Engineer: The target is a pentapeptide repeat-containing protein from Enterobacterales, and the site spans several of its strands and adjoining loops.

Target sequence: MSTFKNADLFGIEIRDSRAMGCNFRQARFMKKISPRLWICSAFITKSNLSYADFSGATLEECELWENCWYGTIVTGANFSGSDLSGGDFTNFNWRSADVTNCDLRGAVTGELDIRRTNLEGVKIDDEQAVSLMAYVGITVTE

Starting minibinder, 93 residues: NPDDEVDVDFGLGFEKTVPFDDPEAFAKVIEFVREQRRDPKISKDANEKLSRLARKLAIEVVAHFSGDGDPDVTKASIRSLIAQAQAVIKAVQ

Here is the predicted structure of the unmutated complex.
Amino acid sequence: MSTFKNADLFGIEIRDSRAMGCNFRQARFMKKISPRLWICSAFITKSNLSYADFSGATLEECELWENCWYGTIVTGANFSGSDLSGGDFTNFNWRSADVTNCDLRGAVTGELDIRRTNLEGVKIDDEQAVSLMAYVGITVTE
Amino acid sequence: NPDDEVDVDFGLGFEKTVPFDDPEAFAKVIEFVREQRRDPKISKDANEKLSRLARKLAIEVVAHFSGDGDPDVTKASIRSLIAQAQAVIKAVQ
């Protein structure tokens, strides 16, 4: 419904919201504090982001936990270092976004293929480790 | 003058103070707080606290260098957030 294409959203706080299908393409979640230095800040939690479009958005080191990311478009998005914990990533294209250094603990990872996604620095919990191995055909036993 | 600087001593070889007129120094403070979250053994609780503190600090630092709001309130907020981050980082060690 709402569009935030190219919007200045630095420091935005979205909580307990229905942001389904919202257009965040090229939205800016960062501010310049000197000629060459940028700082990102955003807080988006407990929200339904299904089918929203974050294409090309930079959300480094942001708080993005416990959201629904079903069918969310994230082509070229940069989430590096963000808290993605507790999210629902069913029907999420992990290969289209940078998720390095993210905290994924407690998330439903959906179709996350560790062979095809750069997960350097990512944190997961024990149950997720078992699920990720099973996805690629590895049986974890006692 | 203490109003011109903030204590940022994290006890890990980091700078001891940062002047309020140096945006690159504050970017380094924020980066340092965020880098502590890279510890593979960091608890979920500590990670959440540092993430929140870095976010809020980023907001206040941007406000400070943009001239938004009351500068005395903004400086006090920056001091408080850095002190909280210092406490979390020291407790994780």

Analyst: The binder faces that site mainly with helices 1 and 2. Every structure and change in binding here is a prediction, not a measurement. Each mutant is compared with the parent, the best design so far.

Engineer: Weaker or stronger: the binder with R34->E?

Analyst: Weaker, by prediction. On helix 1, R34 hydrogen-bonds to the target's C40 backbone and rests against its E61. The mutant cannot be placed reliably, so repulsion from E61 is only a plausible explanation.

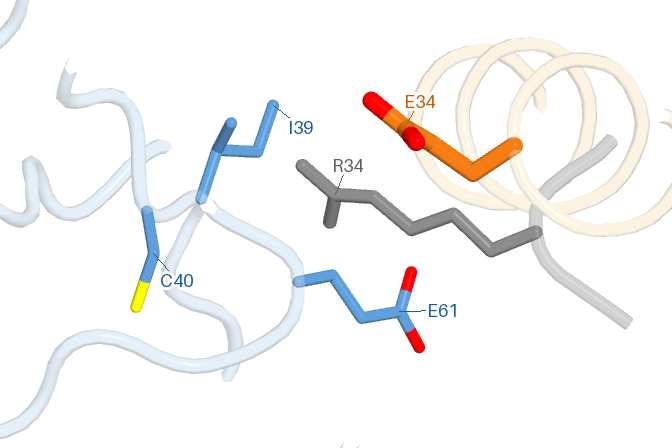
R34->E near target I39, C40 and E61, with the old side chain gray, the new one orange and target residues blue. Dashes in these pictures mark polar contacts in a single prediction; some don't hold up in repeat predictions, and the text doesn't count them.

Engineer: Tell me if S51->E compromises binding.

Analyst: No, predicted binding is intact. On helix 2, serine only grazes the target, whereas glutamate pairs with target R15 and meets F43. The binder shifts and trades other contacts, perhaps cancelling that gain.

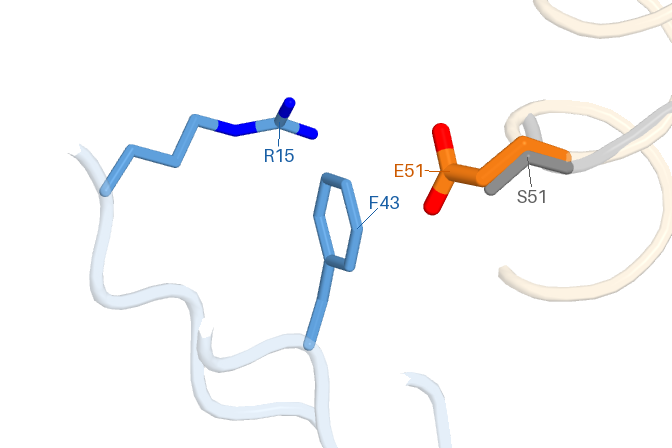
S51->E near target R15 and F43, with the old binder overlaid on the new pose.

Engineer: Describe how the K44->A mutant binds compared with the parent.

Analyst: About as well, in the prediction. This helix 2 position loses its contact with target R105 and the binder resettles, suggesting that contact is dispensable.

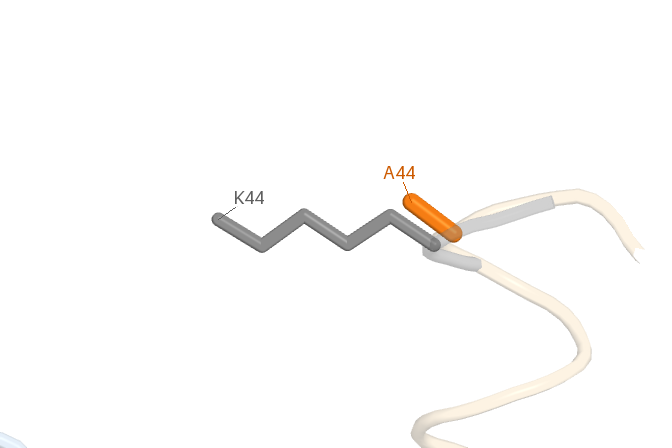
K44->A, with the old binder overlaid on the new pose.

Engineer: Would you keep R34->I + R52->S or drop it?

Analyst: Drop it; predicted binding suffers. Isoleucine still touches target E61, but its side chain cannot hydrogen-bond to C40. On helix 2, S52 gains a backbone hydrogen bond to target E63. Losing R34 is the likely cost, though neither mutation is isolated.

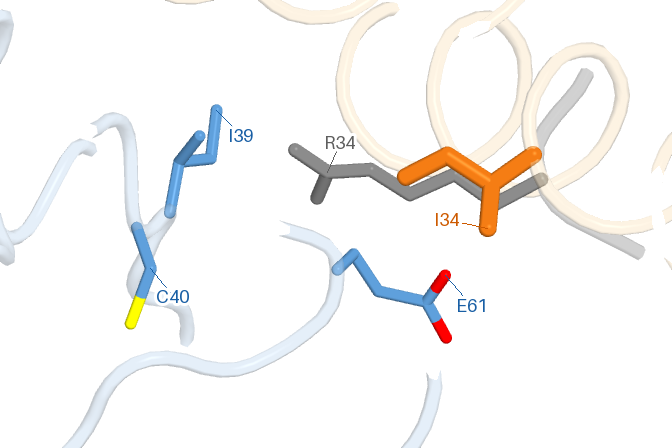
R34->I near target I39, C40 and E61.

Engineer: Relative to the parent, would K44->A + S51->A be expected to raise or lower binding?

Analyst: Neither, most likely. A44 gives up target R105, while A51 settles against target E63. As the pose shifts, binder R37 swaps target E61 for E63 and D83, apparently an even exchange.

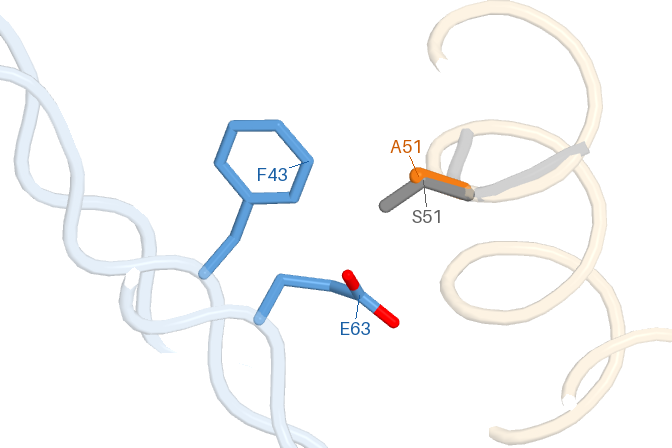
S51->A near target F43 and E63, with the old binder overlaid on the new pose.

Engineer: Weaker or stronger with E31->K + N47->K?

Analyst: Stronger, by prediction, and this becomes the parent. On helix 1, E31 has no steady partner, whereas K31 forms a salt bridge with target E61. On helix 2, K47 loses asparagine's hydrogen bond to target D103 and just brushes E66. Added positive charge plausibly suits this acidic surface, but the pose moves too, and neither lysine earns sole credit.

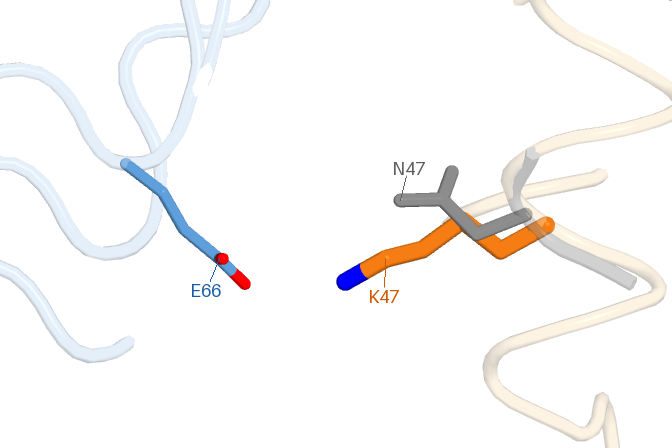
N47->K near target E66, with the old binder overlaid on the new pose.

Engineer: Tell me if K31->D + S51->G compromises binding.

Analyst: No, modelled binding holds. Aspartate loses the bridge to target E61, and glycine loses serine's contact with target F43 and hydrogen bond to E63. Binder R37 and R38 now pair with E61, which may compensate.

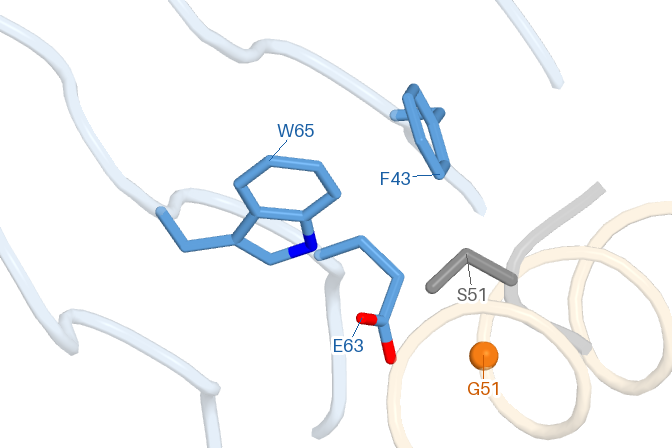
S51->G near target F43, E63 and W65.

Engineer: How does the S51->F mutant bind compared with the parent?

Analyst: More weakly, by prediction. Phenylalanine still lies against target F43 and E63, without serine's hydrogen bond. Since the glycine mutant tolerates losing that bond, the ring's bulk is the likelier problem.

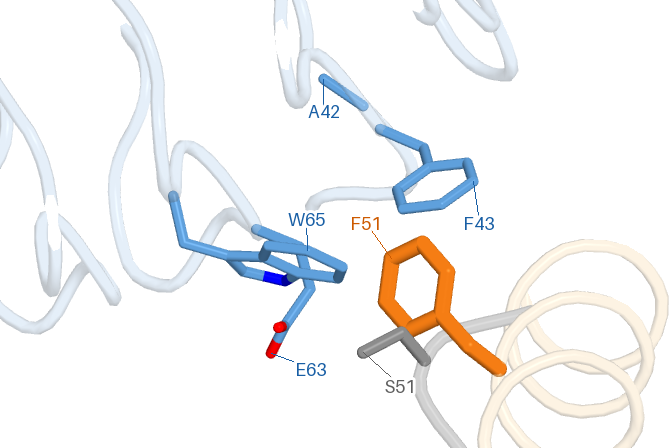
S51->F near target F43, E63 and W65.

Engineer: Keep or drop A58->E + F65->M?

Analyst: Either way; predicted binding hardly shifts, so the parent stays. On helix 2, E58 reaches target I39 and hydrogen-bonds to S41, both of which alanine only skims. M65 retains phenylalanine's contact with target I33. Salt bridges lost elsewhere may offset the gain.

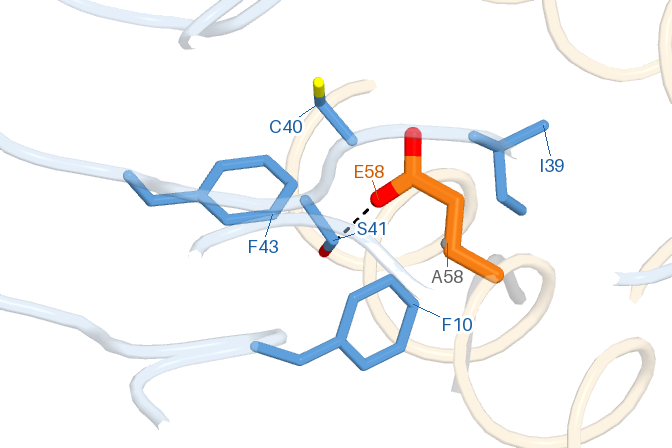
A58->E near target F10, I39 and S41.

Engineer: Would R38->Y be expected to raise or lower binding?

Analyst: Raise it, most likely, making this the parent. On helix 1, R38 touches target D103 and bonds through its backbone to R105, but sits near the positive K123. Tyrosine lies against both D103 and K123, plausibly relieving the repulsion.

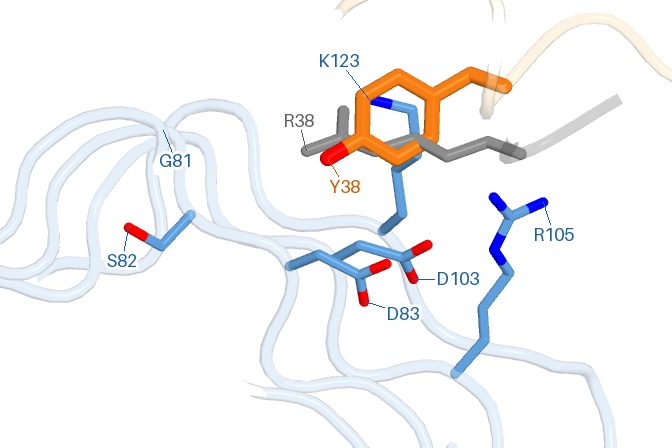
R38->Y near target D103, R105 and K123.

Engineer: Weaker or stronger with P2->S + Y38->R?

Analyst: Weaker, as modelled. Loop position 2 has no lasting target contact either way. The restored arginine hydrogen-bonds to the target's G81 backbone, but sacrifices tyrosine's packing and again approaches K123, probably explaining the loss.

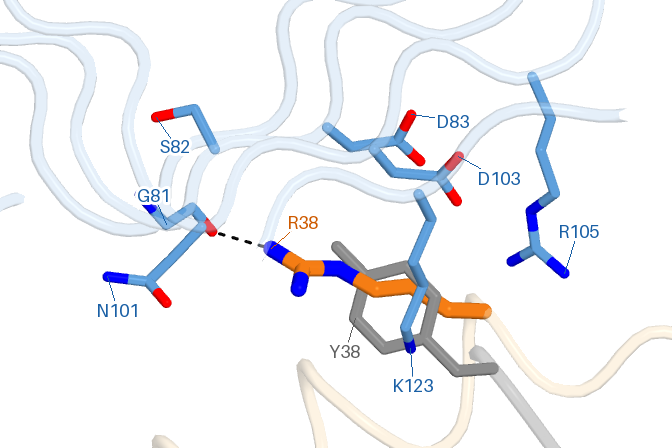
Y38->R near target G81, D103 and K123.

Engineer: Tell me if R34->H compromises binding.

Analyst: Yes, predicted binding is compromised. Histidine hydrogen-bonds to the target backbone at E61 and G81 instead of C40. Those bonds apparently cannot replace arginine's reach and charge.

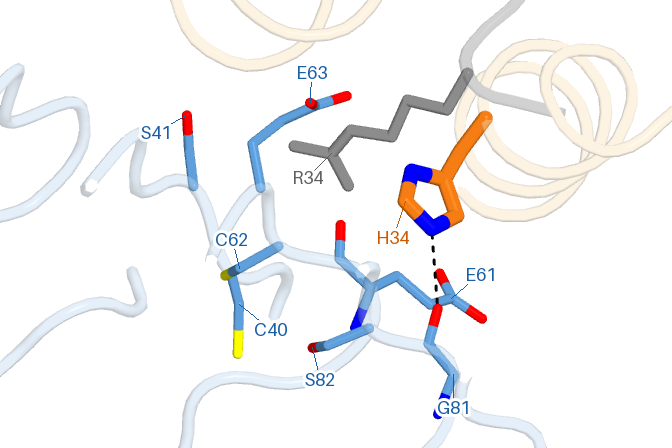
R34->H near target C40, E61 and G81.

Engineer: Describe how R37->A + Y38->R binds compared with the parent.

Analyst: More tightly, by prediction, and it becomes the parent. On helix 1, alanine surrenders R37's packing against target E63 and salt bridge with D83. R38 takes over that acidic patch, pairing with E63, touching D83 and hydrogen-bonding to the G81 backbone, now clear of K123. The earlier E31->K + N47->K parent differs only at position 37, so shortening that side chain seems to give R38 a better place.

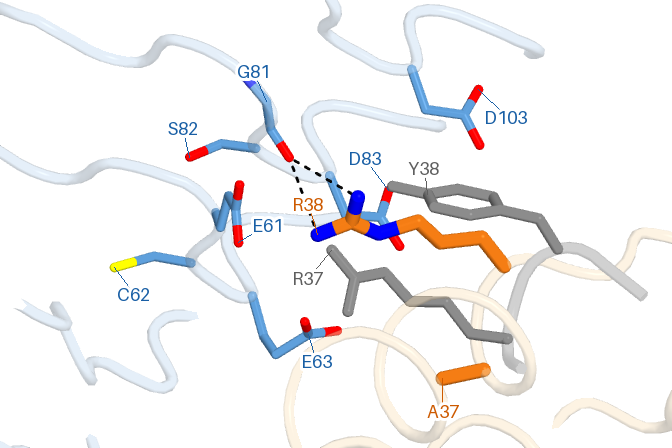
R37->A + Y38->R near target E63, G81 and D83.

Engineer: Would you keep R34->Y + P40->W or drop it?

Analyst: Drop it; predicted binding suffers badly. Tyrosine exchanges arginine's bonds to the target's C40 and E61 backbone for a hydrogen bond to S41 and contact with E63. In the binder's loop, tryptophan touches target R105 as proline does. Losing R34 fits the earlier results, but replacing a rigid proline may also contribute.

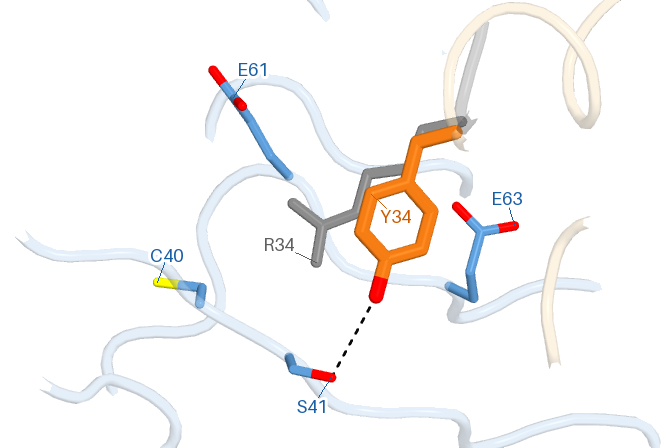
R34->Y near target C40, S41, E61 and E63.

Engineer: Would K28->E + S51->A be expected to raise or lower binding?

Analyst: Neither; expected binding is about unchanged. Position 28 on helix 1 has no steady partner with either charge. A51 stays against target F43 and E63, so serine's hydrogen bonds to E63 and W65 appear expendable.

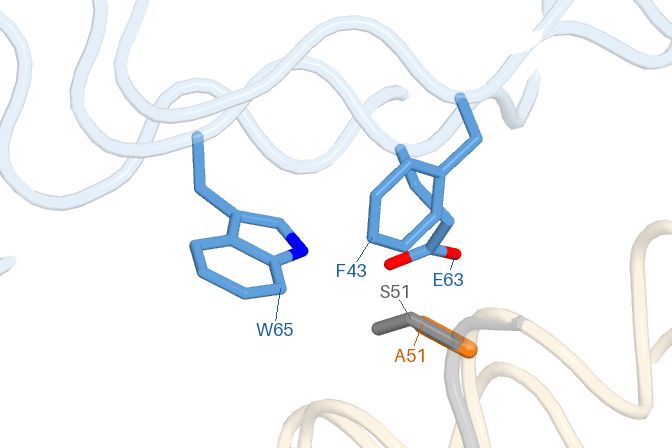
S51->A near target F43, E63 and W65.

Engineer: Weaker or stronger with A27->V?

Analyst: Neither, by prediction. On helix 1, valine meets target L37 more fully than alanine does, but binder P23 and V61 lose contact with target I33. Packing seems merely redistributed.

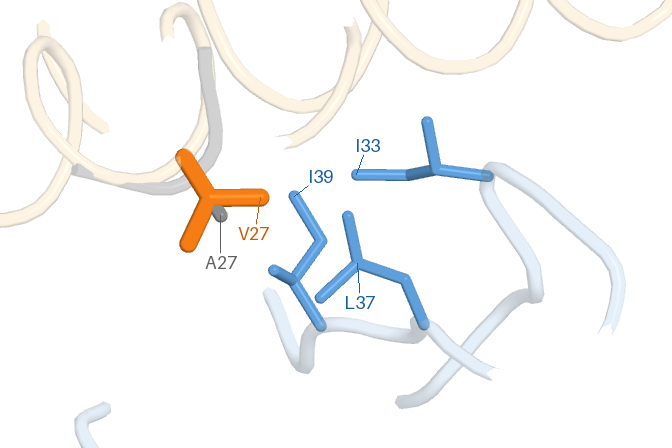
A27->V near target I33, L37 and I39.

Engineer: Which design ranks best overall?

Analyst: The one carrying E31->K + R37->A + N47->K, predicted to bind far better than the start.

Its sequence: NPDDEVDVDFGLGFEKTVPFDDPEAFAKVIKFVREQARDPKISKDAKEKLSRLARKLAIEVVAHFSGDGDPDVTKASIRSLIAQAQAVIKAVQ

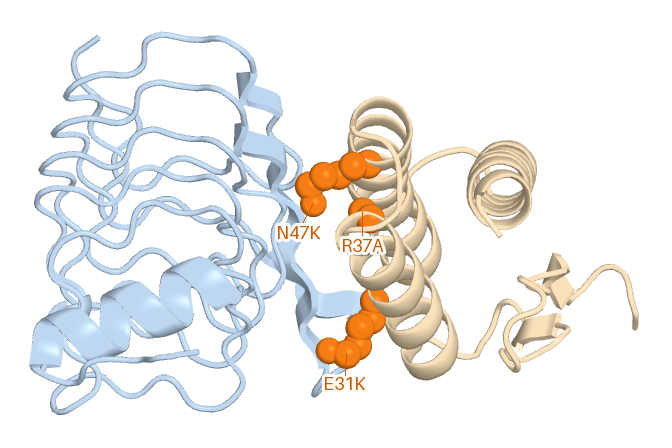
The final complex, with the target pale blue, the binder pale orange and side chains that differ from the start as orange spheres.

Engineer: What does this target want from a binder?

Analyst: The predictions favor positive side chains facing its acidic patch: in the final model, binder K31 pairs with target E61, R38 with E63, K44 with E66 and K47 with D83. Binder R34 reaches the target backbone, and every mutant replacing it fares worse. Position 38 depends on its neighbor: tyrosine beats arginine beside R37, but arginine beside a small A37 ranks highest.

Elsewhere, binder E48 pairs with target R15 and K46, and binder R52 and R55 with target E13. Nonpolar binder P23, V61, V62 and F65 cover the patch around target I33, though their individual worth is untested.

The predictions argue against replacing R34, putting a bulky ring at position 51, or leaving a positive charge beside target K123.